Biochemist: A tryptophan on a strand, with prolines in the loops nearby, marks this site on a DUF1330 domain-containing protein from Pseudomonadota. Our binder is a nanobody.

The target reads: MADLPNTNNEEIEKFKIIAQSDNDRPVLMLNLNRYRPEAEYPKGKLYKEYMTVLDQLLSEVGGEIKWRTKVHGTLVGSQNIHEAIGIWYPSHRAFLNLMSAPSSERNMLLRKEAVAHADLHRCEAD

The starting nanobody reads: QVQLVETGGGLVQPGGSLRLSCTASGFSGKIYAWTWYRQAPGKQRELVAVISRSGDKTNYTDSVRGRFTISRDNTKNMVYLQMNSLKPEDTAVYYCNVNGSRSWGQGTQVTVSS

Predicted structure:
């Protein structure tokens, strides 16, 4: 998380406050991804390996992919996004625990190779 | 206040088995995920096993895969860790955790020694 480009420090600080509080609660993280050509989304070997390691990483912190869907086009707006992924976590702290989970390093390497652009949004869990 | 109580530790010979239990009380929300961690002297806590909110998704650190089994009882707010084929390297204090939270119990000591 700290090494991600285009971070919004105000939103990160809000997230950390919730994670450290007694009012911590489940969270949905909306990932809007555009993949590099080398990933060959959606059937390529690199994309599939990235998703496999991501699923492993999420399980290490009690998170899970709740849904994911291919983005066929953008009717309004200027983003070029290939996939939208809703990732659920049992708490904000569980999301922050991703950085220290056993699969974290491998996931980060694969993400750098597979993902050209990402937006990450904090959403209501249900 | 969330209180976590780990039980079931003890002294066992290599190759033996133990079953750990953990209860949670004072928790005002839902328990979605349970995690077992362990901590050997002078080391940081490390992940051992996770069971997700569906109960069907489990994960284990590589050193215990195939030997340890995590399970849960949602009606009792309990999580279990069945530990088989125990090795001296499994010696540690074992802790449970709910939802990745900051709350910890006192843990339960597991000692594997001949």
């Amino acid at each position: 998380m700290a090494d991600l480009p285009n971070t919004n420090n105000e939103e990160i600080e809000k997230f950390k406050i919730i994670a450290q509080s007694d009012n911590d609660r489940p969270v949905l993280m909306l990932n809007l991804n555009r993949y590099r050509p080398e990933a060959e989304y959606p059937k390529g070997k690199l994309y599939k390996e990235y998703m496999t390691v991501l699923d492993q990483l999420l399980s290490e912190v009690g998170g899970e992919i709740k849904w994911r869907t291919k983005v066929h086009g953008t009717l309004v707006g200027s983003q070029n996004i290939h996939e939208a992924i809703g990732i659920w976590y049992p708490s904000h702290r569980a999301f922050l625990n991703l950085m220290s989970a056993p699969s974290s390093e491998r996931n980060m390497l694969l993400r750098k190779e597979a993902v050209a652009h990402a937006d990450l949004h904090r959403c209501e869990a249900d | 206040q969330v209180q976590l109580v780990e039980t079931g530790g003890g002294l066992v010979q290599p190759g033996g088995s133990l079953r750990l239990s953990c209860t949670a009380s004072g928790f005002s929300g839902k328990i979605y995920a349970w995690t077992w961690y362990r901590q050997a002297p002078g080391k940081q806590r490390e992940l051992v096993a996770v069971i997700s909110r569906s109960g069907d998704k489990t994960n284990y650190t590589d050193s215990v895969r195939g030997r340890f089994t995590i399970s849960r009882d949602n009606t009792k707010n309990m999580v279990y860790l069945q530990m088989n084929s125990l090795k001296p390297e499994d010696t540690a204090v074992y802790y449970c955790n709910v939802n990745g939270s900051r709350s910890w119990g006192q843990g339960t000591q597991v000692t594997v020694s001949s």

Structural biologist: Every structure and binding outcome here comes from a prediction model, not a measurement. Numbering is sequential along each chain rather than by antibody convention. Changes are always in the nanobody, and the residues they touch belong to the target.

Biochemist: The first design combines S52R and G55D in CDR2 with G100Q in CDR3. Ser52 and Gly55 have no steady contacts, and Gly100 only grazes the target around Ala94.

Structural biologist: This is expected to help greatly, and becomes the reference, our best design so far. Arg52 lies against Gly62, hydrogen-bonds to the Gly63 backbone and forms a salt bridge with Glu64. Gln100 meets Val61 and Ala94 and hydrogen-bonds to Asn97. The longer side chains probably fill unused space, although the nanobody's new Asp55 sits near the like-charged Glu64.

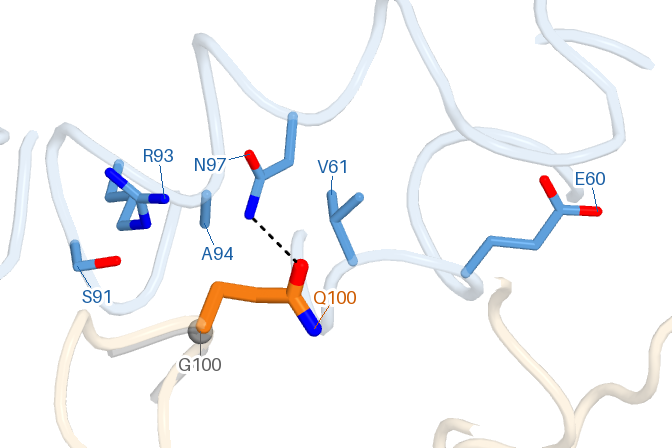
G100Q near target Val61, Ala94 and Asn97, with the old side chain gray, the new one orange and target residues blue. These views use one predicted model apiece and draw its polar contacts as dashes; some don't hold up in repeat predictions, and the text doesn't count them.

Biochemist: What about A33V in CDR1 with K57R in CDR2? Ala33 brushes Gly62, while Lys57 pairs with target Asp55 and rests on Ser59.

Structural biologist: The pair is computed to be favorable and carries forward. Val33 fits against Gly62 and Pro90, and Arg57 keeps lysine's contacts while adding a hydrogen bond to Gln56. Either the extra nonpolar surface or the extra hydrogen bonding could be responsible.

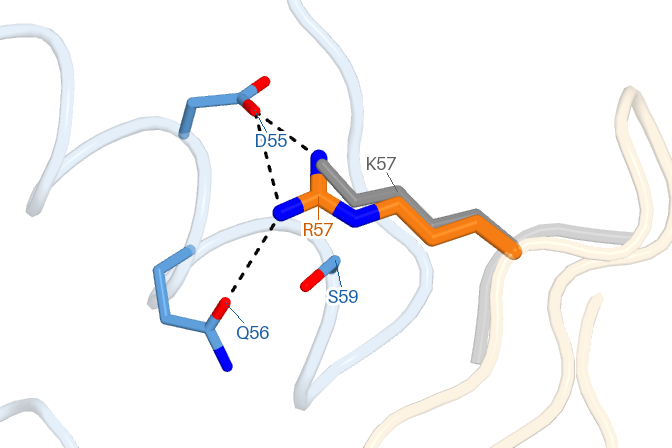
K57R beside target Asp55, Gln56 and Ser59.

Biochemist: Take Y32W, R57M and S101Y. Tyr32 in CDR1 covers Pro26, Trp88 and Pro90, Arg57 holds Asp55, Gln56 and Ser59, and Ser101 in CDR3 skims Arg93.

Structural biologist: They are expected to hurt. Trp32 keeps the same partners and Tyr101 reaches Asp24 and Ser91, but Met57 has no stable contact. Losing its salt bridge is a plausible cost.

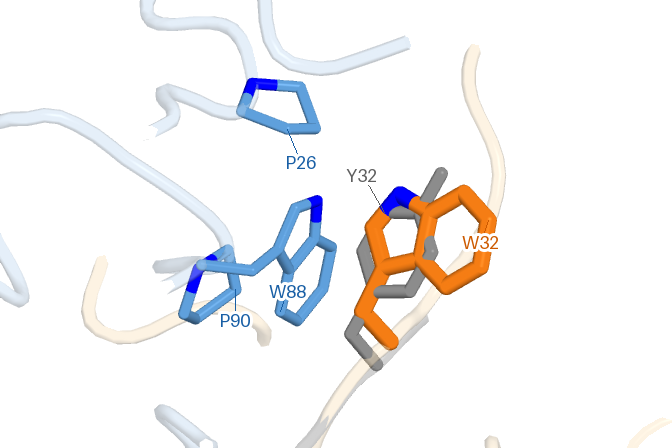
Y32W with target Pro26, Trp88 and Pro90.

Biochemist: And V33P alone, where valine touches Gly62 and Pro90?

Structural biologist: Strongly unfavorable, by computation, with no reliable binding pose. Proline lacks a backbone NH and restricts the chain, so it may distort CDR1.

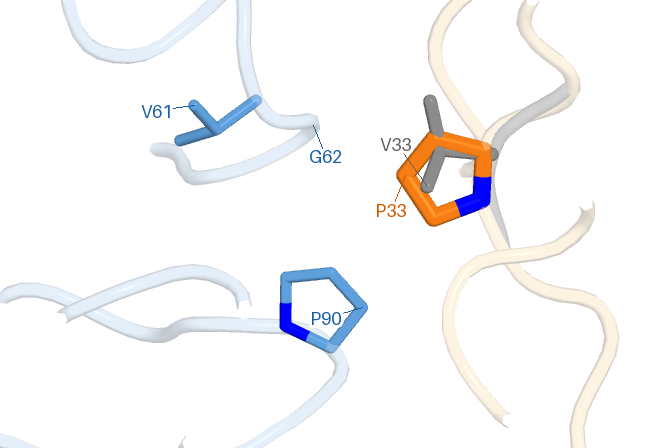
V33P, overlaid on the reference pose, near target Gly62 and Pro90.

Biochemist: How do Y32F, R57H and N99I fare? Tyr32 and Arg57 sit as before. Asn99 in CDR3 lies on Pro90, with a backbone hydrogen bond to Ser91.

Structural biologist: They are expected to hurt badly. The nanobody cannot be placed with confidence, so no contacts tell us which change matters.

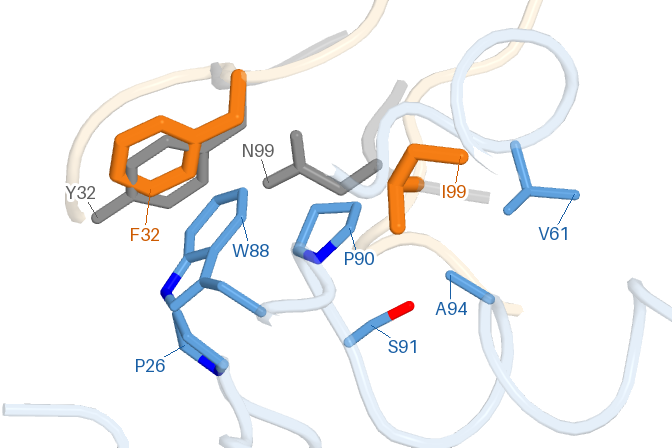
N99I and Y32F, overlaid on the reference pose, around target Trp88, Pro90 and Ser91.

Biochemist: Consider R52T with R57N. In the reference, Arg52 touches Gly62 and the Gly63 backbone, and Arg57 bridges to target Asp55.

Structural biologist: That is computed to be highly unfavorable. Thr52 hardly reaches Gly62, Asn57 holds nothing steadily, and the nanobody's Ser54 loses its hydrogen bond to Glu64. Short neutral side chains seem ill suited to this acidic stretch.

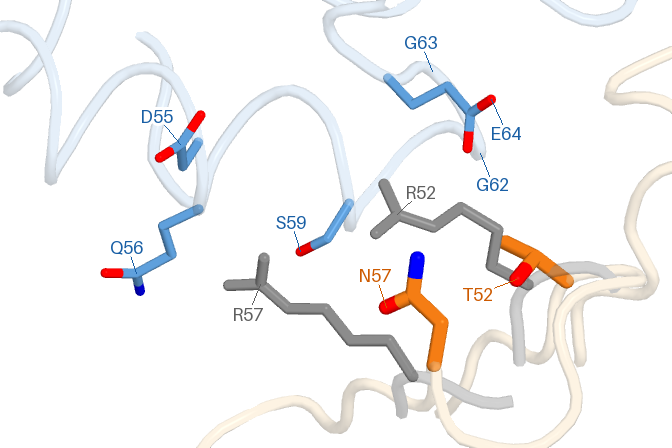
R52T and R57N along target Asp55, Gln56, Gly62 and Gly63.

Biochemist: What of Y32I, R57Q and Q100N, at the contacts with Trp88, Asp55 and Asn97 respectively?

Structural biologist: Together they are expected to hurt considerably, and no dependable pose emerges. Removing a ring, a charge and some reach at once may weaken three separate footholds.

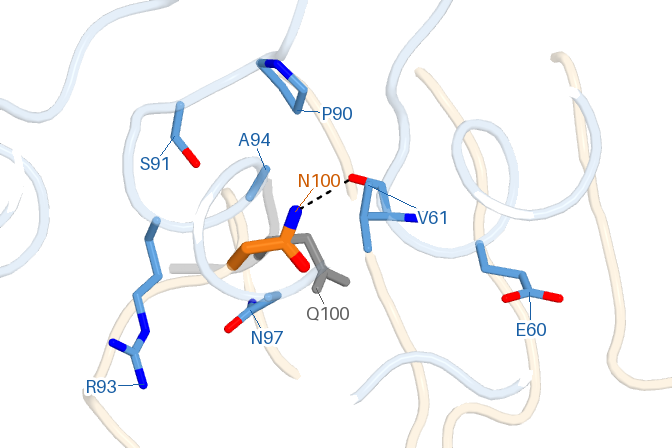
Q100N near target Val61, Ala94 and Asn97.

Biochemist: Then N59T in CDR2. Asn59 hydrogen-bonds to target Gln56 and Ser59, and rests against Ser59 and Glu60.

Structural biologist: This change is expected to help, and joins the reference. Thr59 keeps the Ser59 hydrogen bond and the Glu60 contact but drops Gln56, so contacts alone don't explain the gain. Perhaps branched threonine suits the nanobody's strand better.

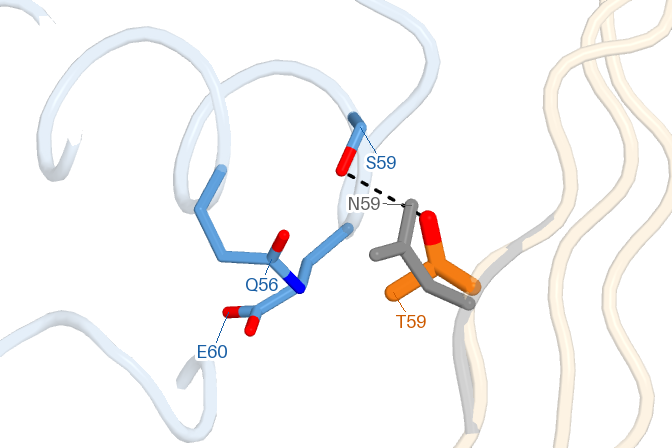
N59T facing target Gln56, Ser59 and Glu60.

Biochemist: What does S101N do, given serine's glancing contact with Arg93?

Structural biologist: It is computed to be about neutral, so serine stays. Asparagine makes the same marginal contact, probably leaving the interface much as it is.

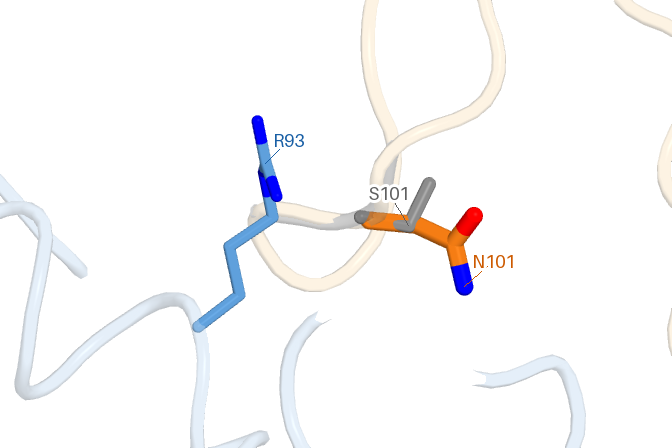
S101N beside target Arg93.

Biochemist: Suppose V50H comes with S101K. Val50 in CDR2 leans on Glu60, and Ser101 still skims Arg93.

Structural biologist: The computed effect is very unfavorable. Yet His50 adds a hydrogen bond to the Glu60 backbone, and Lys101 touches Asp24. Histidine may be too bulky, or lysine repelled by Arg93; this design cannot separate the two.

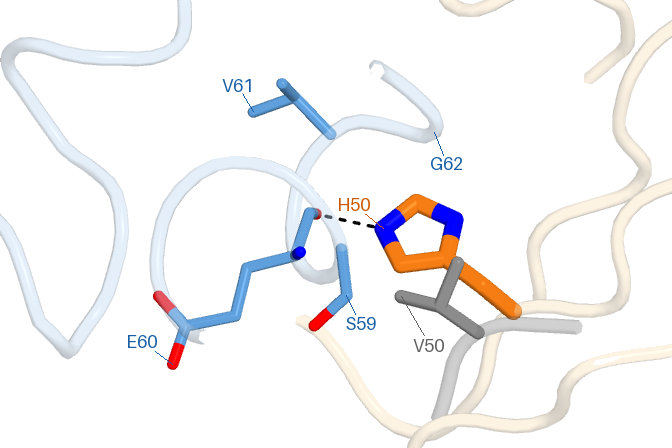
V50H against target Ser59, Glu60 and Val61.

Biochemist: How about R52Y, R57N and N99D? The old residues engage Gly63, Asp55 and Pro90, in that order.

Structural biologist: These are expected to hurt severely, leaving no trustworthy pose. Two positive charges go and a negative one arrives, which plausibly sits poorly with target Asp55, Glu60 and Glu64.

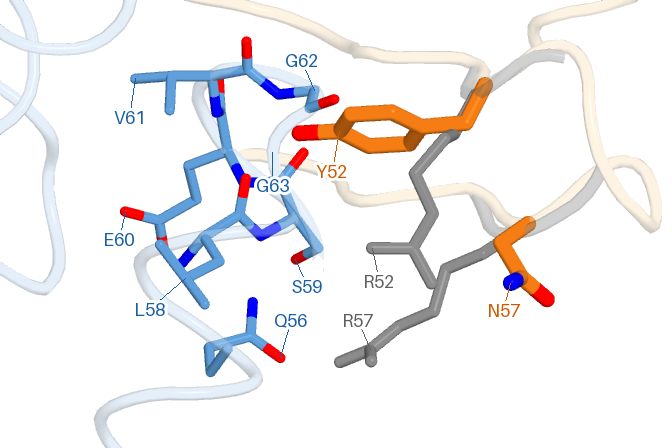
R52Y and R57N, overlaid on the reference pose, along target Gln56, Ser59 and Gly62.

Biochemist: Now T59K. Threonine hydrogen-bonds to target Ser59 and touches Glu60.

Structural biologist: Lysine is computed to be markedly unfavorable. It still touches Glu60, but forms no salt bridge and gives up the Ser59 hydrogen bond, which may be the problem.

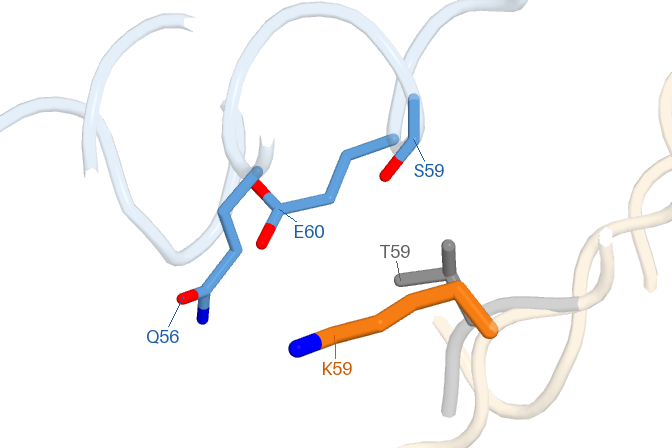
T59K near target Ser59 and Glu60.

Biochemist: And T59R, replacing that same threonine beside Ser59 and Glu60?

Structural biologist: Arginine, too, is expected to hurt a great deal. It does form a salt bridge with Glu60, touch Gln56 and hydrogen-bond to Ser103. But like lysine it loses Ser59, whereas asparagine and threonine both bond to it. A compact polar fit seems to matter more here than opposite charge.

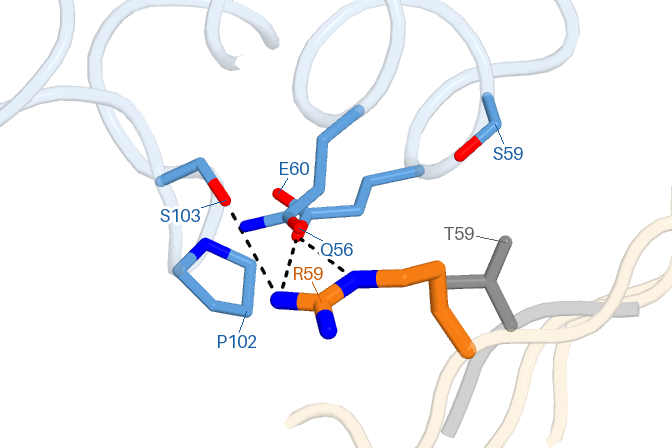
T59R among target Gln56, Ser59, Glu60 and Ser103.

Biochemist: What follows from R57S and N99G, at the Asp55 salt bridge and the Pro90 contact?

Structural biologist: A heavily unfavorable computed result, without a credible pose. Serine cannot supply the charge, and glycine may loosen CDR3.

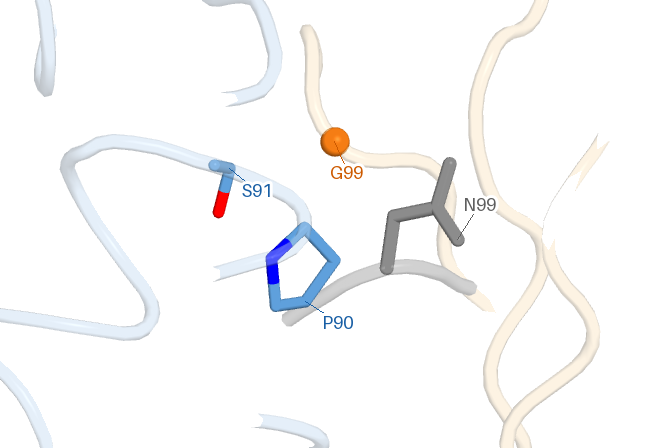
N99G, with target Pro90 and Ser91.

Biochemist: Take R52T, Q100G and R102K. Arg52 holds Gly63, and Gln100 spans Val61, Ala94 and Asn97. Arg102 in CDR3 bonds to the Gln20 backbone, pairs with Asp22 and lies along Arg93.

Structural biologist: The combination is expected to hurt. Lys102 preserves arginine's contacts, but Thr52 disengages and Gly100 has only a backbone hydrogen bond to Asn97. The two shortened side chains are the likelier cause.

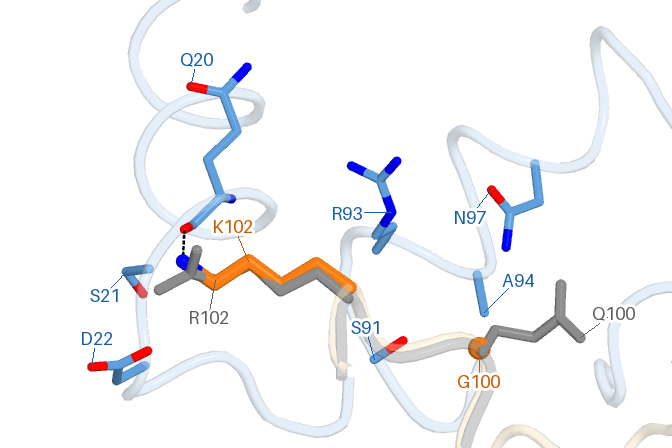
R102K and Q100G around target Gln20, Asp22, Arg93 and Asn97.

Biochemist: What about S54N with R102D? Ser54 in CDR2 hydrogen-bonds to Glu64, and Arg102 engages Gln20, Asp22 and Arg93.

Structural biologist: They are expected to make little difference, and the reference stands. Asn54 lets go of Glu64, while Asp102 trades Gln20 and Asp22 for a salt bridge with Arg93. With both charges on offer nearby, either sign may find a partner.

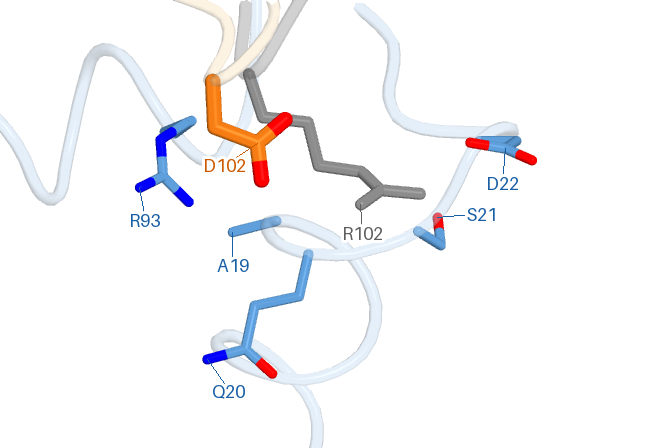
R102D near target Gln20, Asp22 and Arg93.

Biochemist: And Y32I, Q100L and R102K, where the old residues meet Trp88, Asn97 and Asp22 respectively?

Structural biologist: That set is computed to be deeply unfavorable, and its pose is uncertain. Lys102 keeps its contacts in the earlier design, so I suspect the lost aromatic ring or the lost glutamine amide.

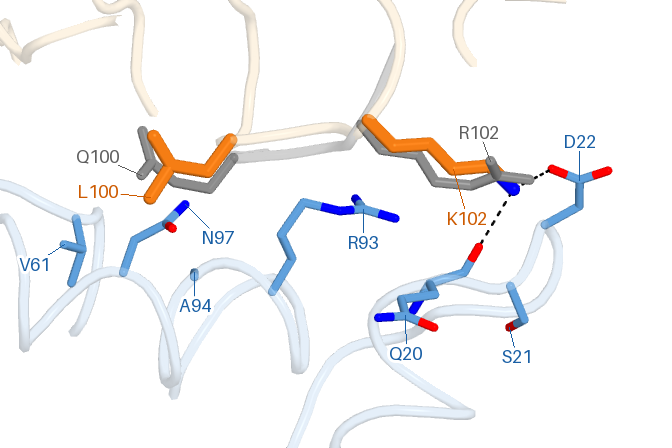
Q100L and R102K near target Asp22, Ala94 and Asn97.

Biochemist: Then S54A with R102K, at the Glu64 hydrogen bond and the Asp22 salt bridge?

Structural biologist: Essentially neutral, as computed, and not carried forward. Lysine again reproduces arginine's contacts, and Ala54 has no steady partner. The Ser54 hydrogen bond appears dispensable.

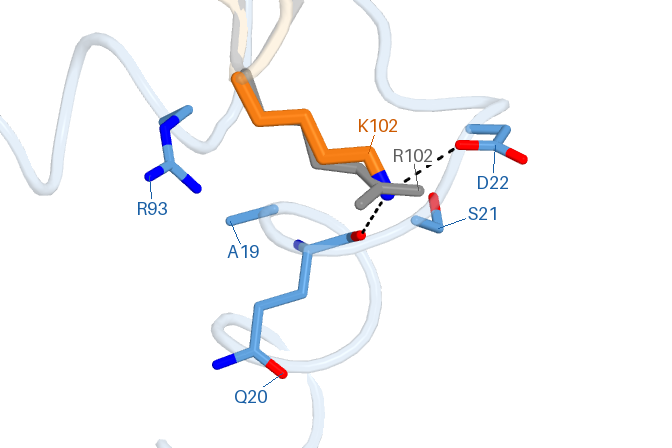
R102K alongside target Gln20, Asp22 and Arg93.

Biochemist: What does N99T do? Asparagine rests on Pro90, with its backbone bonded to Ser91.

Structural biologist: It is expected to hurt sharply. Thr99 still touches Pro90, but the Ser91 bond disappears, and neighboring Gln100 loses Val61, Ala94 and Asn97. Asparagine may hold CDR3 in the shape that presents Gln100.

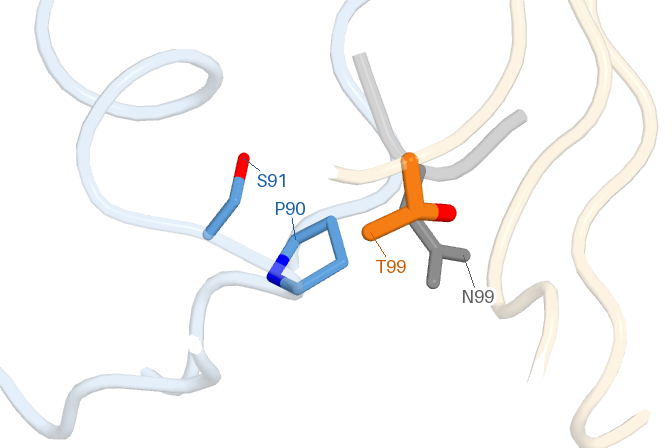
N99T next to target Pro90 and Ser91.

Biochemist: Which design comes out best overall?

Structural biologist: The one carrying A33V, S52R, G55D, K57R, N59T and G100Q. It is computed to be far more favorable than the start, with a confidently predicted interface.

Its sequence is: QVQLVETGGGLVQPGGSLRLSCTASGFSGKIYVWTWYRQAPGKQRELVAVIRRSDDRTTYTDSVRGRFTISRDNTKNMVYLQMNSLKPEDTAVYYCNVNQSRSWGQGTQVTVSS

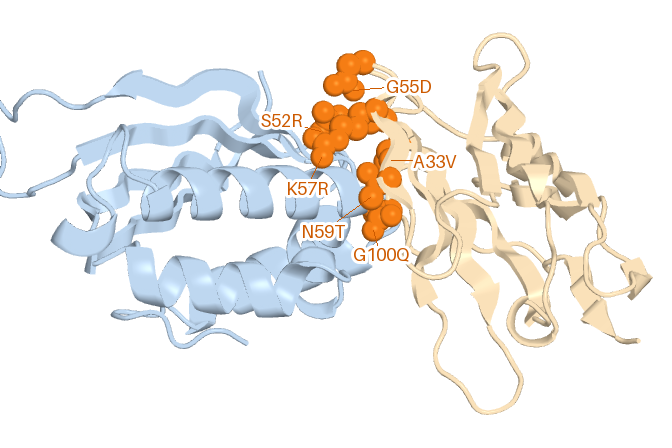
The final complex, with the target pale blue, the nanobody pale orange and side chains that differ from the start as orange spheres.

Biochemist: So what does this target want from a binder?

Structural biologist: The predictions favor nanobody Tyr32 and Val33, an aromatic and a small hydrophobe, over the target's Trp88 and Pro90 patch. Along the acidic stretch they favor compact Val50, long positive Arg52 and Arg57, and a small hydrogen-bonding Thr59. In CDR3 they favor Asn99 on Pro90, and Gln100 reaching the target's Asn97. Nanobody positions 54 and 102 look more tolerant, and 101 accepts serine or asparagine.

Single changes argue against proline at 33, lysine or arginine at 59, and threonine at 99. Every design giving up Arg52, Arg57, Tyr32 or Gln100 is also predicted to fare worse, but always with other changes present, so their individual importance remains an inference.